Interviewer: The target is a DsbA family protein from Acetobacteraceae, and the sequence shown may be only one domain of it: MLTGLKAGEQVSMVDPVLRLASAHYGLVGRQGAARVYMVIDPLCPFSTRAFSTLRAAIEEGRIQLALVPISINDHENGGASTLAALELLSASAAEMGDTWRRISNLGHAEPDHTPNDTAQAALTLNLAAAHAIQMRGTPTFVWKDRLGVSRKEAGVPDDINQFLASLPPHE
The starting binder is this one: MKLTPLEKLALEAAKEFVATFPTYREKMEKLVKEGKYPPGYYPAPYVDDELKRVKSGLKKLEKKQ

Here is the predicted structure of the unmutated complex.
């Protein structure tokens, strides 16, 4: 919903789709499917539940997730979220989804994983991107709907079929 | 010149985050006090941890620059 914009109080008219397109993300699902950006904390149970809920749509080629790892739960888990996010960001774009499945099953990053400088820069970039789009929690979904309107939705879609119907036709 | 393209993007994004964070924090605190968001939806401790982490990343990138 874009009706709340006020000229003097909006520092920028940030299109969240464009902003997240410049973030560091992995890809899950086929090229050409409707892309949905998903900002996640890897150890957030709401994020992992949403990933499971969307699995059938991804496998059927109806969406491609662009996973944007951040860490927002360190306060609750002693920094485990940051370590998990860094491991996702160390994986290739193609491997990030499988890496996340493994980390969520373990409940933590691999103990011997050592993050590289590129992953740390990517986390910095992603945290800043989440701030710029005024994210309010994880998961946050960002996409262009079938009318070309950029959407931002916090939390798991209540009606997955209605969510999928709102997406542009796949190519 | 020493930074990769990803690191350049991260540097600029981190600068923007730090510059705009006080305004964002005030806005979120006001909305919570006004009852427009549930308490704890974006609680201050989690937001301060994010700021601390981005500042650490910014410092590393500036040092490498």
């Amino acid at each position: 919903m874009l009706t709340g914009l006020k000229a003097g109080e909006q520092v920028s008219m940030v299109d969240p789709v464009l902003r997240l397109a410049s973030a560091h993300y992995g890809l899950v699902g086929r090229q050409g499917a409707a892309r949905v950006y998903m900002v996640i904390d890897p150890l957030c149970p709401f994020s992992t539940r949403a990933f499971s809920t969307l699995r059938a749509a991804i496998e059927e080629g109806r969406i491609q997730l662009a996973l944007v790892p951040i860490s927002i739960n360190d306060h609750e888990n002693g920094g485990a979220s940051t370590l998990a996010a860094l491991e996702l960001l160390s994986a290739s774009a193609a491997e990030m989804g499988d890496t996340w499945r493994r980390i969520s099953n373990l409940g933590h990053a691999e103990p011997d994983h050592t993050p590289n400088d590129t992953a740390q820069a990517a986390l910095t970039l992603n945290l800043a991107a989440a701030h710029a789009i005024q994210m309010r929690g994880t998961p946050t979904f960002v996409w262009k709907d079938r009318l070309g309107v950029s959407r931002k939705e916090a939390g798991v879609p209540d009606d997955i079929n209605q969510f999928l119907a709102s997406l542009p036709p796949h190519e | 010149m020493k930074l990769t393209p990803l690191e350049k993007l991260a540097l600029e994004a981190a600068k923007e985050f730090v510059a705009t964070f006080p305004t964002y924090r005030e806005k979120m605190e006001k909305l919570v006090k006004e009852g427009k968001y549930p308490p704890g939806y974006y609680p201050a401790p989690y937001v301060d941890d994010e700021l601390k982490r981005v500042k650490s990343g910014l410092k590393k990138l500036e040092k490498k620059q």
Every structure and every verdict here is computed: "stronger" or "weaker" reflects a predicted interface score, not a measured affinity.

Interviewer: The first mutation is E7R, in the binder's first helix. I need something at least as good as the starting design. Does it clear that bar?

Designer: No, it is predicted to fall far short, so the starting design stays the running best. E7 only grazes the target's A121. R7 reaches slightly further, lightly touching D117 and T118 as well as A121. An arginine near an aspartate sounds favorable, since the charges are opposite, yet the prediction goes firmly the other way. The contacts don't explain why.

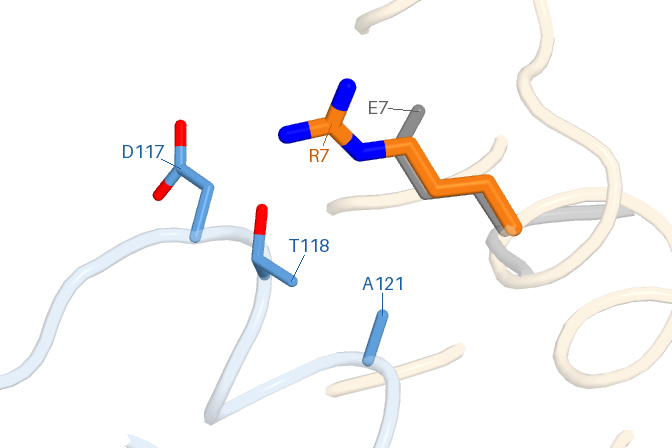
Close-up of E7R, with the old side chain in gray, the new one in orange and the target's D117, T118 and A121 in blue. Throughout, dashed lines are the polar contacts of just the one model drawn; the description keeps to bonds found in a majority of the models.

Interviewer: Next is F17L, further along the same helix. Up, down or flat for predicted binding?

Designer: Down, by a large margin, and F17 stays. The phenylalanine lies against the target's L127, A128 and H131. Leucine keeps A128 and H131 but loses L127. Leucine is smaller and has no aromatic ring, so it probably fills this greasy patch less completely.

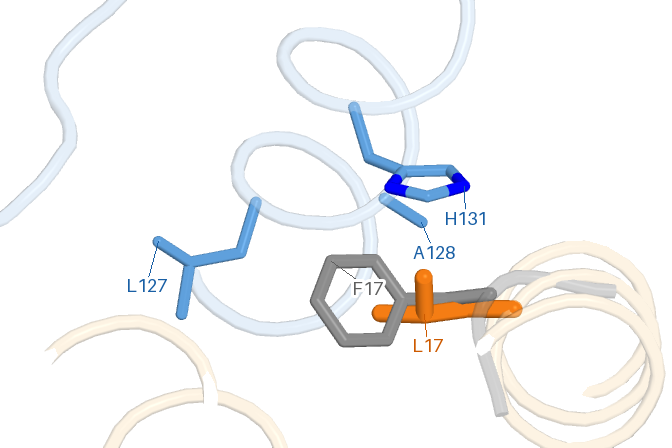
Close-up of F17L beside the target's L127, A128 and H131.

Interviewer: Now three mutations together on helix 1: E7A + A10V + F17I. Good or bad for predicted binding?

Designer: Bad, and again by a lot; none of the three is carried forward. In the running best, A10 sits against the target's A121 and L125, F17 covers L127, A128 and H131, and E7 just brushes A121. The model can't place the triple variant reliably, so there are no new contacts to compare. Losing the ring at position 17 may contribute, as it could in F17L, but this round can't divide the blame among three changes.

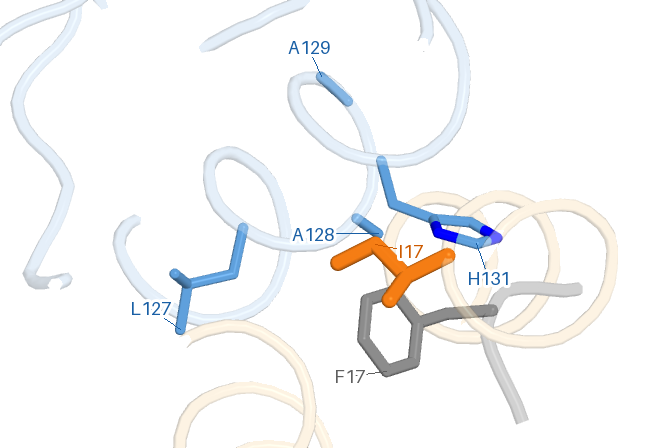
Close-up of F17I, with the variant laid onto the earlier design's pose, near the target's L127, A128, A129 and H131.

Interviewer: A13S is a tiny change on helix 1. If it were made, would you call the result a stronger or a weaker binder?

Designer: Much weaker, by prediction, so A13 stays. The alanine has only light contact with the target's R19, L125 and A128, and the serine variant gets no trustworthy placement. Serine is barely larger than alanine but brings a polar hydroxyl. My inference is that this polarity is unwelcome beside L125 and A128, though the size of the drop is surprising for such a small edit.

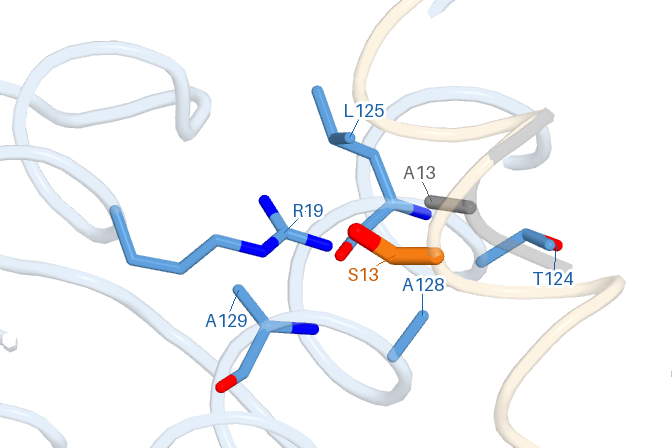
Close-up of A13S, with the variant laid onto the earlier design's pose, near the target's R19, T124, L125, A128 and A129.

Interviewer: R53A moves us to the binder's second helix. What is the consequence for predicted binding?

Designer: Essentially unaltered, so the running best keeps its arginine. That is striking, because R53 looks important: it forms a salt bridge with the target's D74, hydrogen-bonds to T82 and lies against T82 and L127. A53 gives up all of that except a faint touch on L127. The contacts alone would suggest a loss. One possibility is that burying a charged side chain costs about as much as its bonds return.

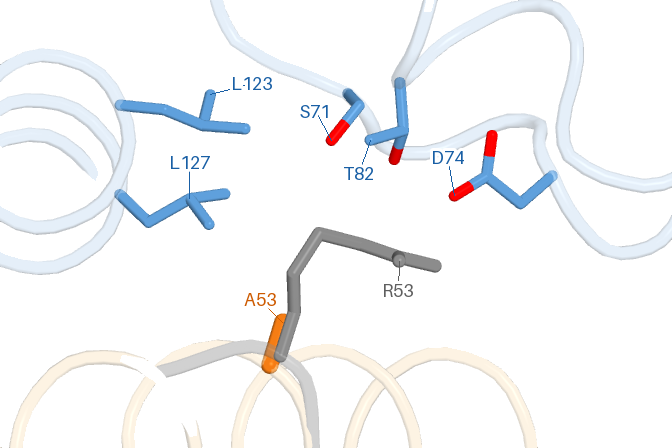
Close-up of R53A near the target's S71, D74, T82, L123 and L127.

Interviewer: One position along is V54H. Does it make the binder stickier to the target?

Designer: No, far less sticky in the prediction, and V54 is kept. Valine rests on the target's L127, one greasy side chain against another. With histidine the pose is no longer reliable, so its contacts can't be read. Histidine is polar and can carry charge, which probably suits a leucine neighbor poorly.

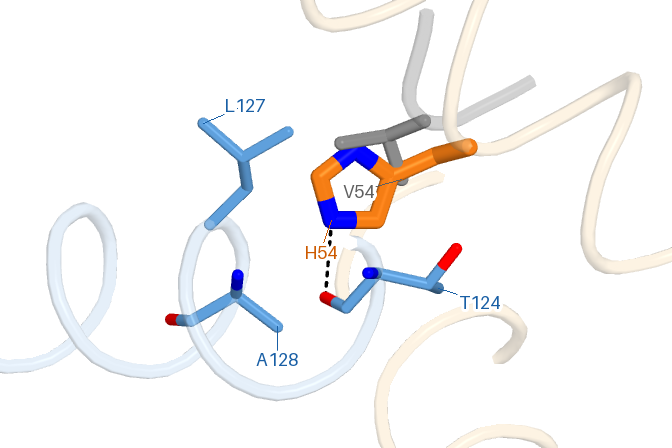
Close-up of V54H near the target's T124, L127 and A128.

Interviewer: Back on helix 1, A10H on its own. Does it at least equal the running best?

Designer: No, it is predicted to be far worse, and the alanine remains. A10 nestles against the target's A121 and L125. Histidine there leaves the model without a dependable pose. It is both bulkier and more polar than alanine, and either property could be the problem at a close, nonpolar contact.

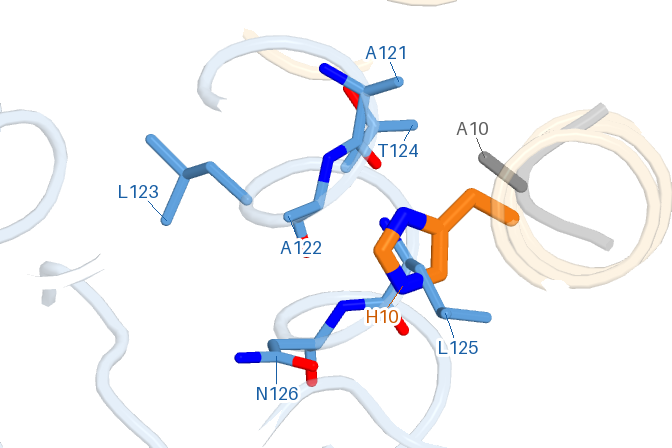
Close-up of A10H, with the variant laid onto the earlier design's pose, near the target's A121, A122, L123, T124, L125 and N126.

Interviewer: Three at once again: M28H + A44S + Y46H. M28 is near the end of helix 1, and the other two are in the loop between the helices. Up, down or flat?

Designer: Up, by prediction, and all three mutations go into the running best. Position 28 lightly touches the target's R136 before and after. A44 has no lasting contact, whereas S44 rests against I72 and its backbone hydrogen-bonds with the backbone of R136. Position 46 stays against H75 with either ring.

The binder also shifts. L31 now lies on R136, P38 meets A154, and the side chain of Y41 hydrogen-bonds to the backbone of G137, while Y37 leaves R136. The loop seems better engaged, but the gain belongs to the set, not to any one mutation.

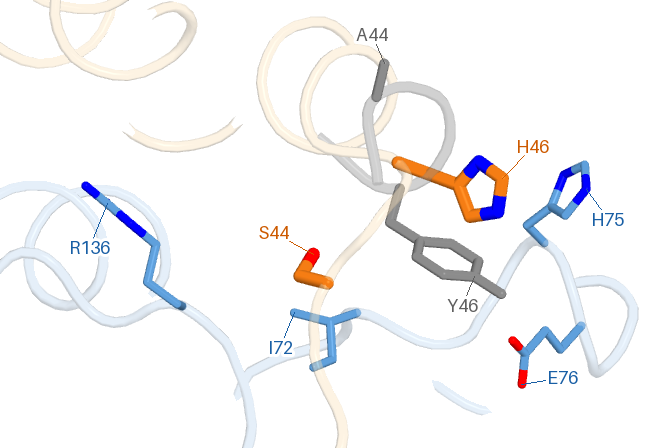
Close-up of Y46H and A44S near the target's I72, H75, E76 and R136.

Interviewer: With those three in place, T20L on helix 1. Good or bad for predicted binding?

Designer: Bad, though not drastically so, and T20 stays. The threonine hydrogen-bonds to the target's H131. Leucine can't make that bond and only skims A7. The pose moves too: E50 picks up a hydrogen bond to H131, but F17 loses L127, and Y24 loses both its contact with H131 and its bond to the backbone of M135. The likely reason is a polar partner swapped for a side chain that can't replace it.

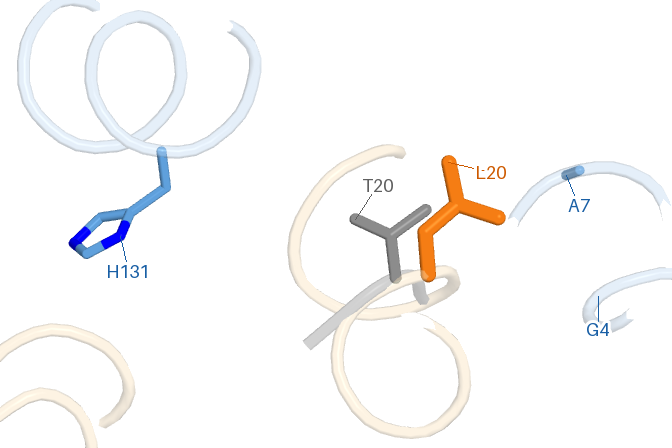
Close-up of T20L near the target's G4, A7 and H131.

Interviewer: Y41F, in the loop, removes a single hydroxyl. Stronger or weaker?

Designer: Neither; the prediction puts it level with the running best, which keeps Y41. The tyrosine's side chain hydrogen-bonds to the backbone of the target's R136 and G137 and lies across R136, G137, A154 and G155. F41 loses the bonds but keeps all of those packing contacts and adds T138. The aromatic ring probably does most of the work here, with the hydroxyl adding little.

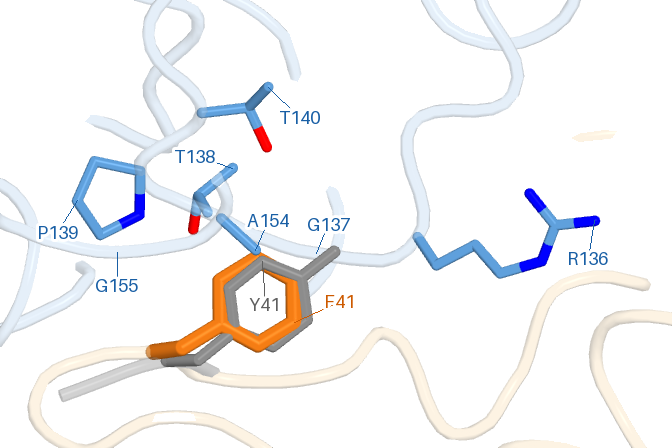
Close-up of Y41F near the target's R136, G137, T138, P139, T140, A154 and G155.

Interviewer: Another triple: A13I + T20I on helix 1, with Y42N in the loop. What does it do to predicted binding?

Designer: It reduces it, by a plain margin, and none of the three is kept. I13 gains contact, settling on the target's R19, L125, A128 and A129. I20 loses the hydrogen bond to H131. The biggest change is at position 42: the tyrosine lies against C44, F46, N73 and E76, hydrogen-bonds to E76, and pairs backbone to backbone with T138, while N42 holds nothing steadily.

The pose shifts as well, and F17, Y24 and L31 each lose a contact. Losing the large ring at 42 is a plausible cause, but the round doesn't isolate it.

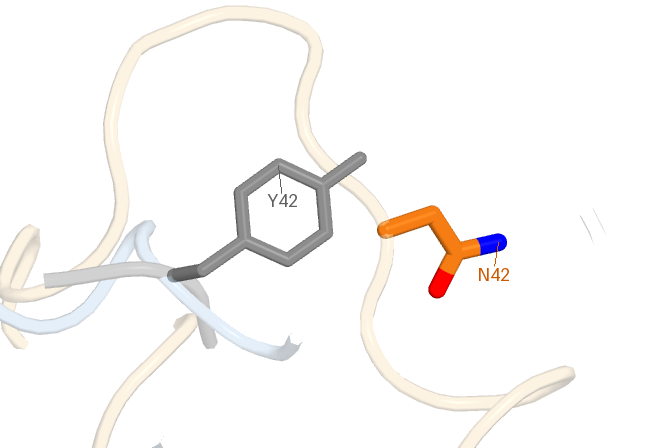
Close-up of Y42N, with the old binder laid onto the new pose and no target residue close enough to be drawn.

Interviewer: P39K, also in the loop. Is the binder stickier for it?

Designer: Yes, it is predicted to be stickier, and K39 joins the running best. Yet the lysine itself has no steady contact with the target, where P39 only skimmed G155 and V156. The visible changes are elsewhere: Y41 now also meets T138 and P139, and R53 reaches L123 while dropping a hydrogen bond to the backbone of S71. The contacts don't show how lysine brings this about. A charged side chain may simply be at ease at an exposed position.

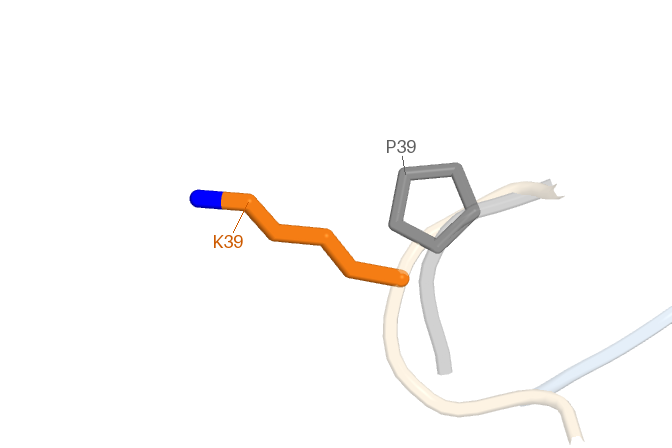
Close-up of P39K, with no target residue close enough to be drawn.

Interviewer: Position 7 again, now as E7F. Does it match or beat the new running best?

Designer: No, it falls short in the prediction, so E7 remains. This is a useful warning, because F7 makes more contact than the glutamate did: it rests on the target's D117, T118 and A121. L6 also gains A121, and K64 forms a salt bridge with D117. Against that, S44 loses I72 and R53 loses L123. Extra local contact evidently isn't enough, and the contact list doesn't settle why.

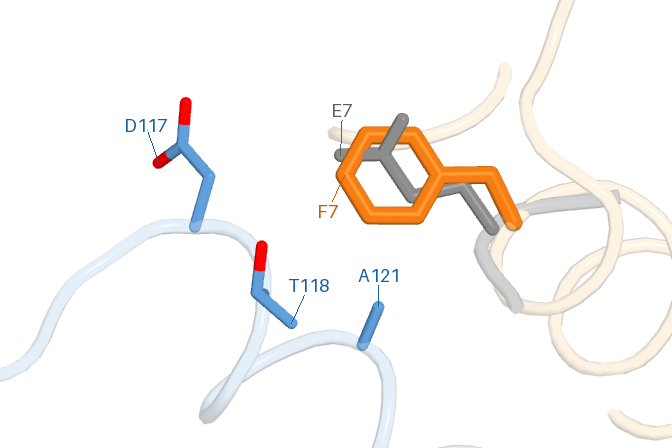
Close-up of E7F near the target's D117, T118 and A121.

Interviewer: G40M puts a long side chain in the loop. Up, down or flat?

Designer: Down, steeply, by prediction; G40 is kept. The glycine lightly touches the target's F46, T138, P139 and G155, and M40 touches nothing steadily. Its neighbors suffer too: Y24 loses its bond to the backbone of M135, P38 loses A154, and Y41 loses its bond to the backbone of R136. Glycine has no side chain, so the added bulk probably pushes this closely fitted loop out of place.

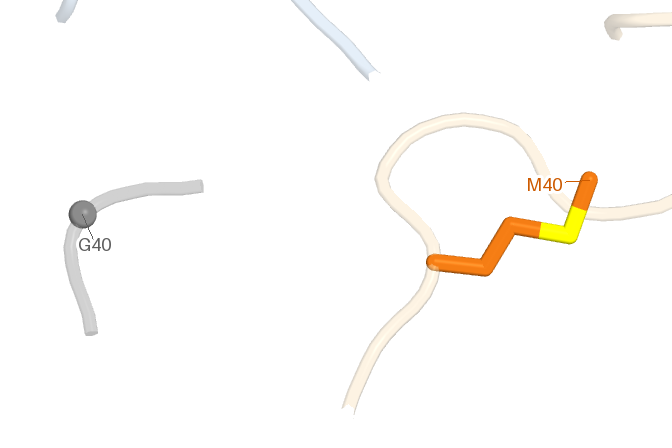
Close-up of G40M, with the old binder laid onto the new pose and no target residue close enough to be drawn.

Interviewer: L31F, near the end of helix 1. Good or bad?

Designer: Good, by prediction, and F31 is carried forward. Both side chains lie against the target's R136, but phenylalanine is larger and aromatic, and a flat ring often pairs well with a positively charged arginine. That is a reasonable inference for the gain. Nearby, Y41 adds a hydrogen bond to T140, and P45 comes to rest on I72 and E76.

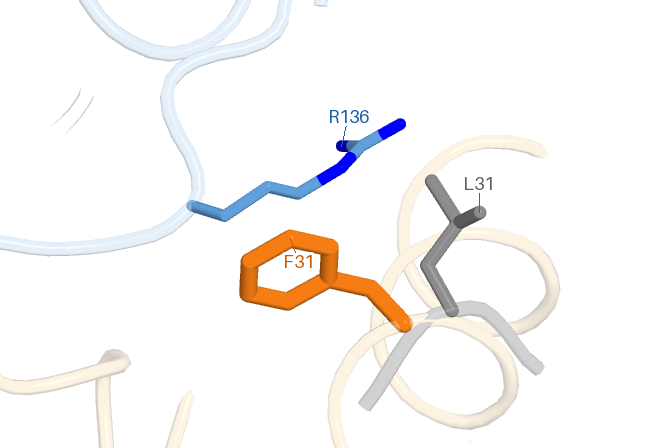
Close-up of L31F near the target's R136.

Interviewer: Now A10L + Y24W on helix 1, with S44V in the loop. Would you expect a stronger or a weaker binder?

Designer: Much weaker, by prediction, and all three are dropped. L10 keeps A121 and L125 and adds the target's T124. W24 keeps H131 and the bond to the backbone of M135 but loses Q134. V44 holds the same contacts as S44, with I72 and with the backbone of R136. Elsewhere L6 trades A122 for A121, L9 loses L125, and P45 loses E76. Extra bulk at position 10 may be disturbing the helix's fit, but with three changes that remains a guess.

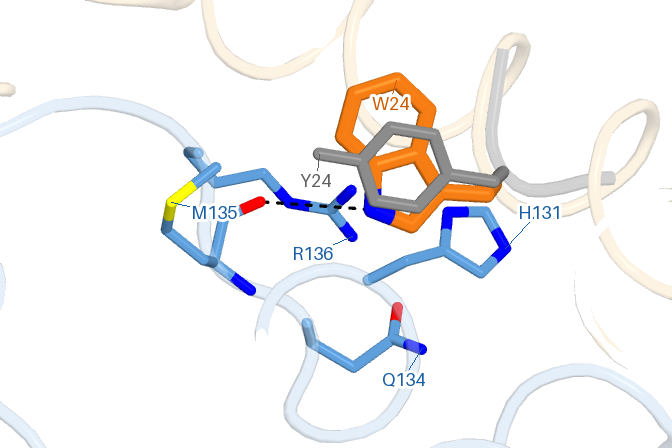
Close-up of Y24W near the target's H131, Q134, M135 and R136.

Interviewer: And F31Y + Y41F + Y42Q together? What happens to predicted binding?

Designer: It is about unaltered, so the running best stands as it was. Y31 still lies on the target's R136. F41 loses its hydrogen bonds to T140 and to the backbone of R136 and G137, but keeps its packing and adds G155. Q42 keeps F46 and the backbone pairing with T138, but loses N73 and E76. H46 gains a hydrogen bond to E76, which may offset part of that. The round can't show whether each change is neutral or whether gains and losses cancel.

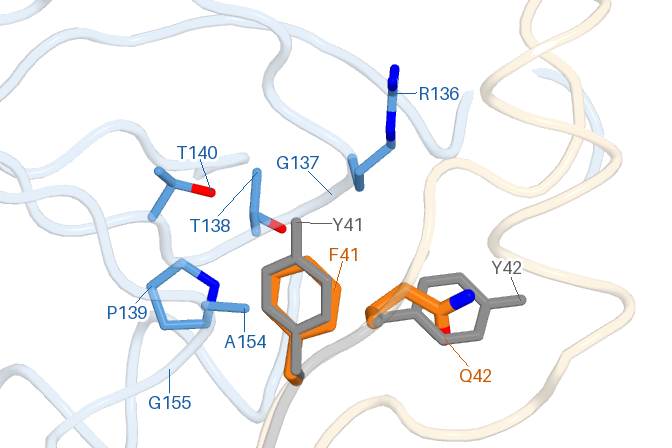
Close-up of Y41F and Y42Q near the target's R136, G137, T138, P139, T140, A154 and G155.

Interviewer: Which design finishes as the overall best?

Designer: The one carrying M28H + A44S + Y46H + P39K + L31F, predicted to be far better than the start: MKLTPLEKLALEAAKEFVATFPTYREKHEKFVKEGKYPKGYYPSPHVDDELKRVKSGLKKLEKKQ

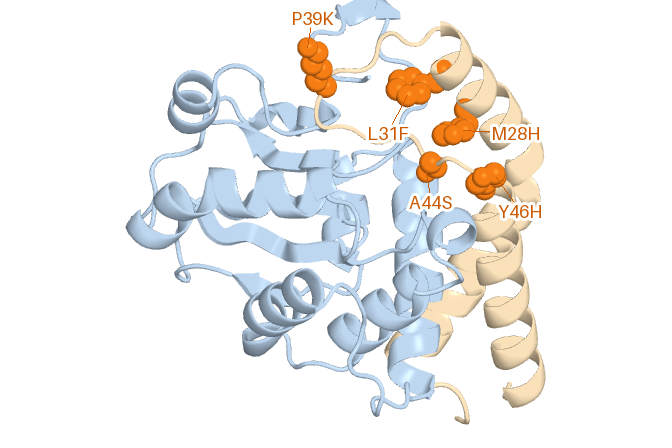
The whole final complex, with the target in pale blue, the binder in pale orange and the side chains that differ from the start as orange spheres.

Interviewer: So what does this target want from a binder?

Designer: The predictions favor a first helix with a snug, greasy face. Position 17 wants phenylalanine against the target's A128 and H131; leucine does far worse alone, and isoleucine fails in company. Positions 10 and 13 favor alanine: histidine at 10 and serine at 13 each do badly alone, while the larger greasy residues tried there appear only in losing combinations. Position 20 favors threonine, which can hydrogen-bond to H131. On the second helix, V54 should stay greasy against L127.

Around R136, aromatic rings do well. Phenylalanine beats leucine at 31, and position 41 seems to need its ring more than its hydroxyl. G40 should stay small. At 42, tyrosine makes the richest contacts, but its replacements were only tried in combination, so its importance is less certain. The same doubt covers H28, S44 and H46, which are favored as a set.

Interviewer: And what should a designer avoid?

Designer: Avoid polar side chains in the greasy helix contacts, and bulk at position 40. Leave E7 alone too, even though its contacts don't explain why every replacement loses. Above all, don't judge by contacts alone: F7 gains them and is predicted worse, A53 gives up a salt bridge at no predicted cost, and K39 helps without steadily touching the target.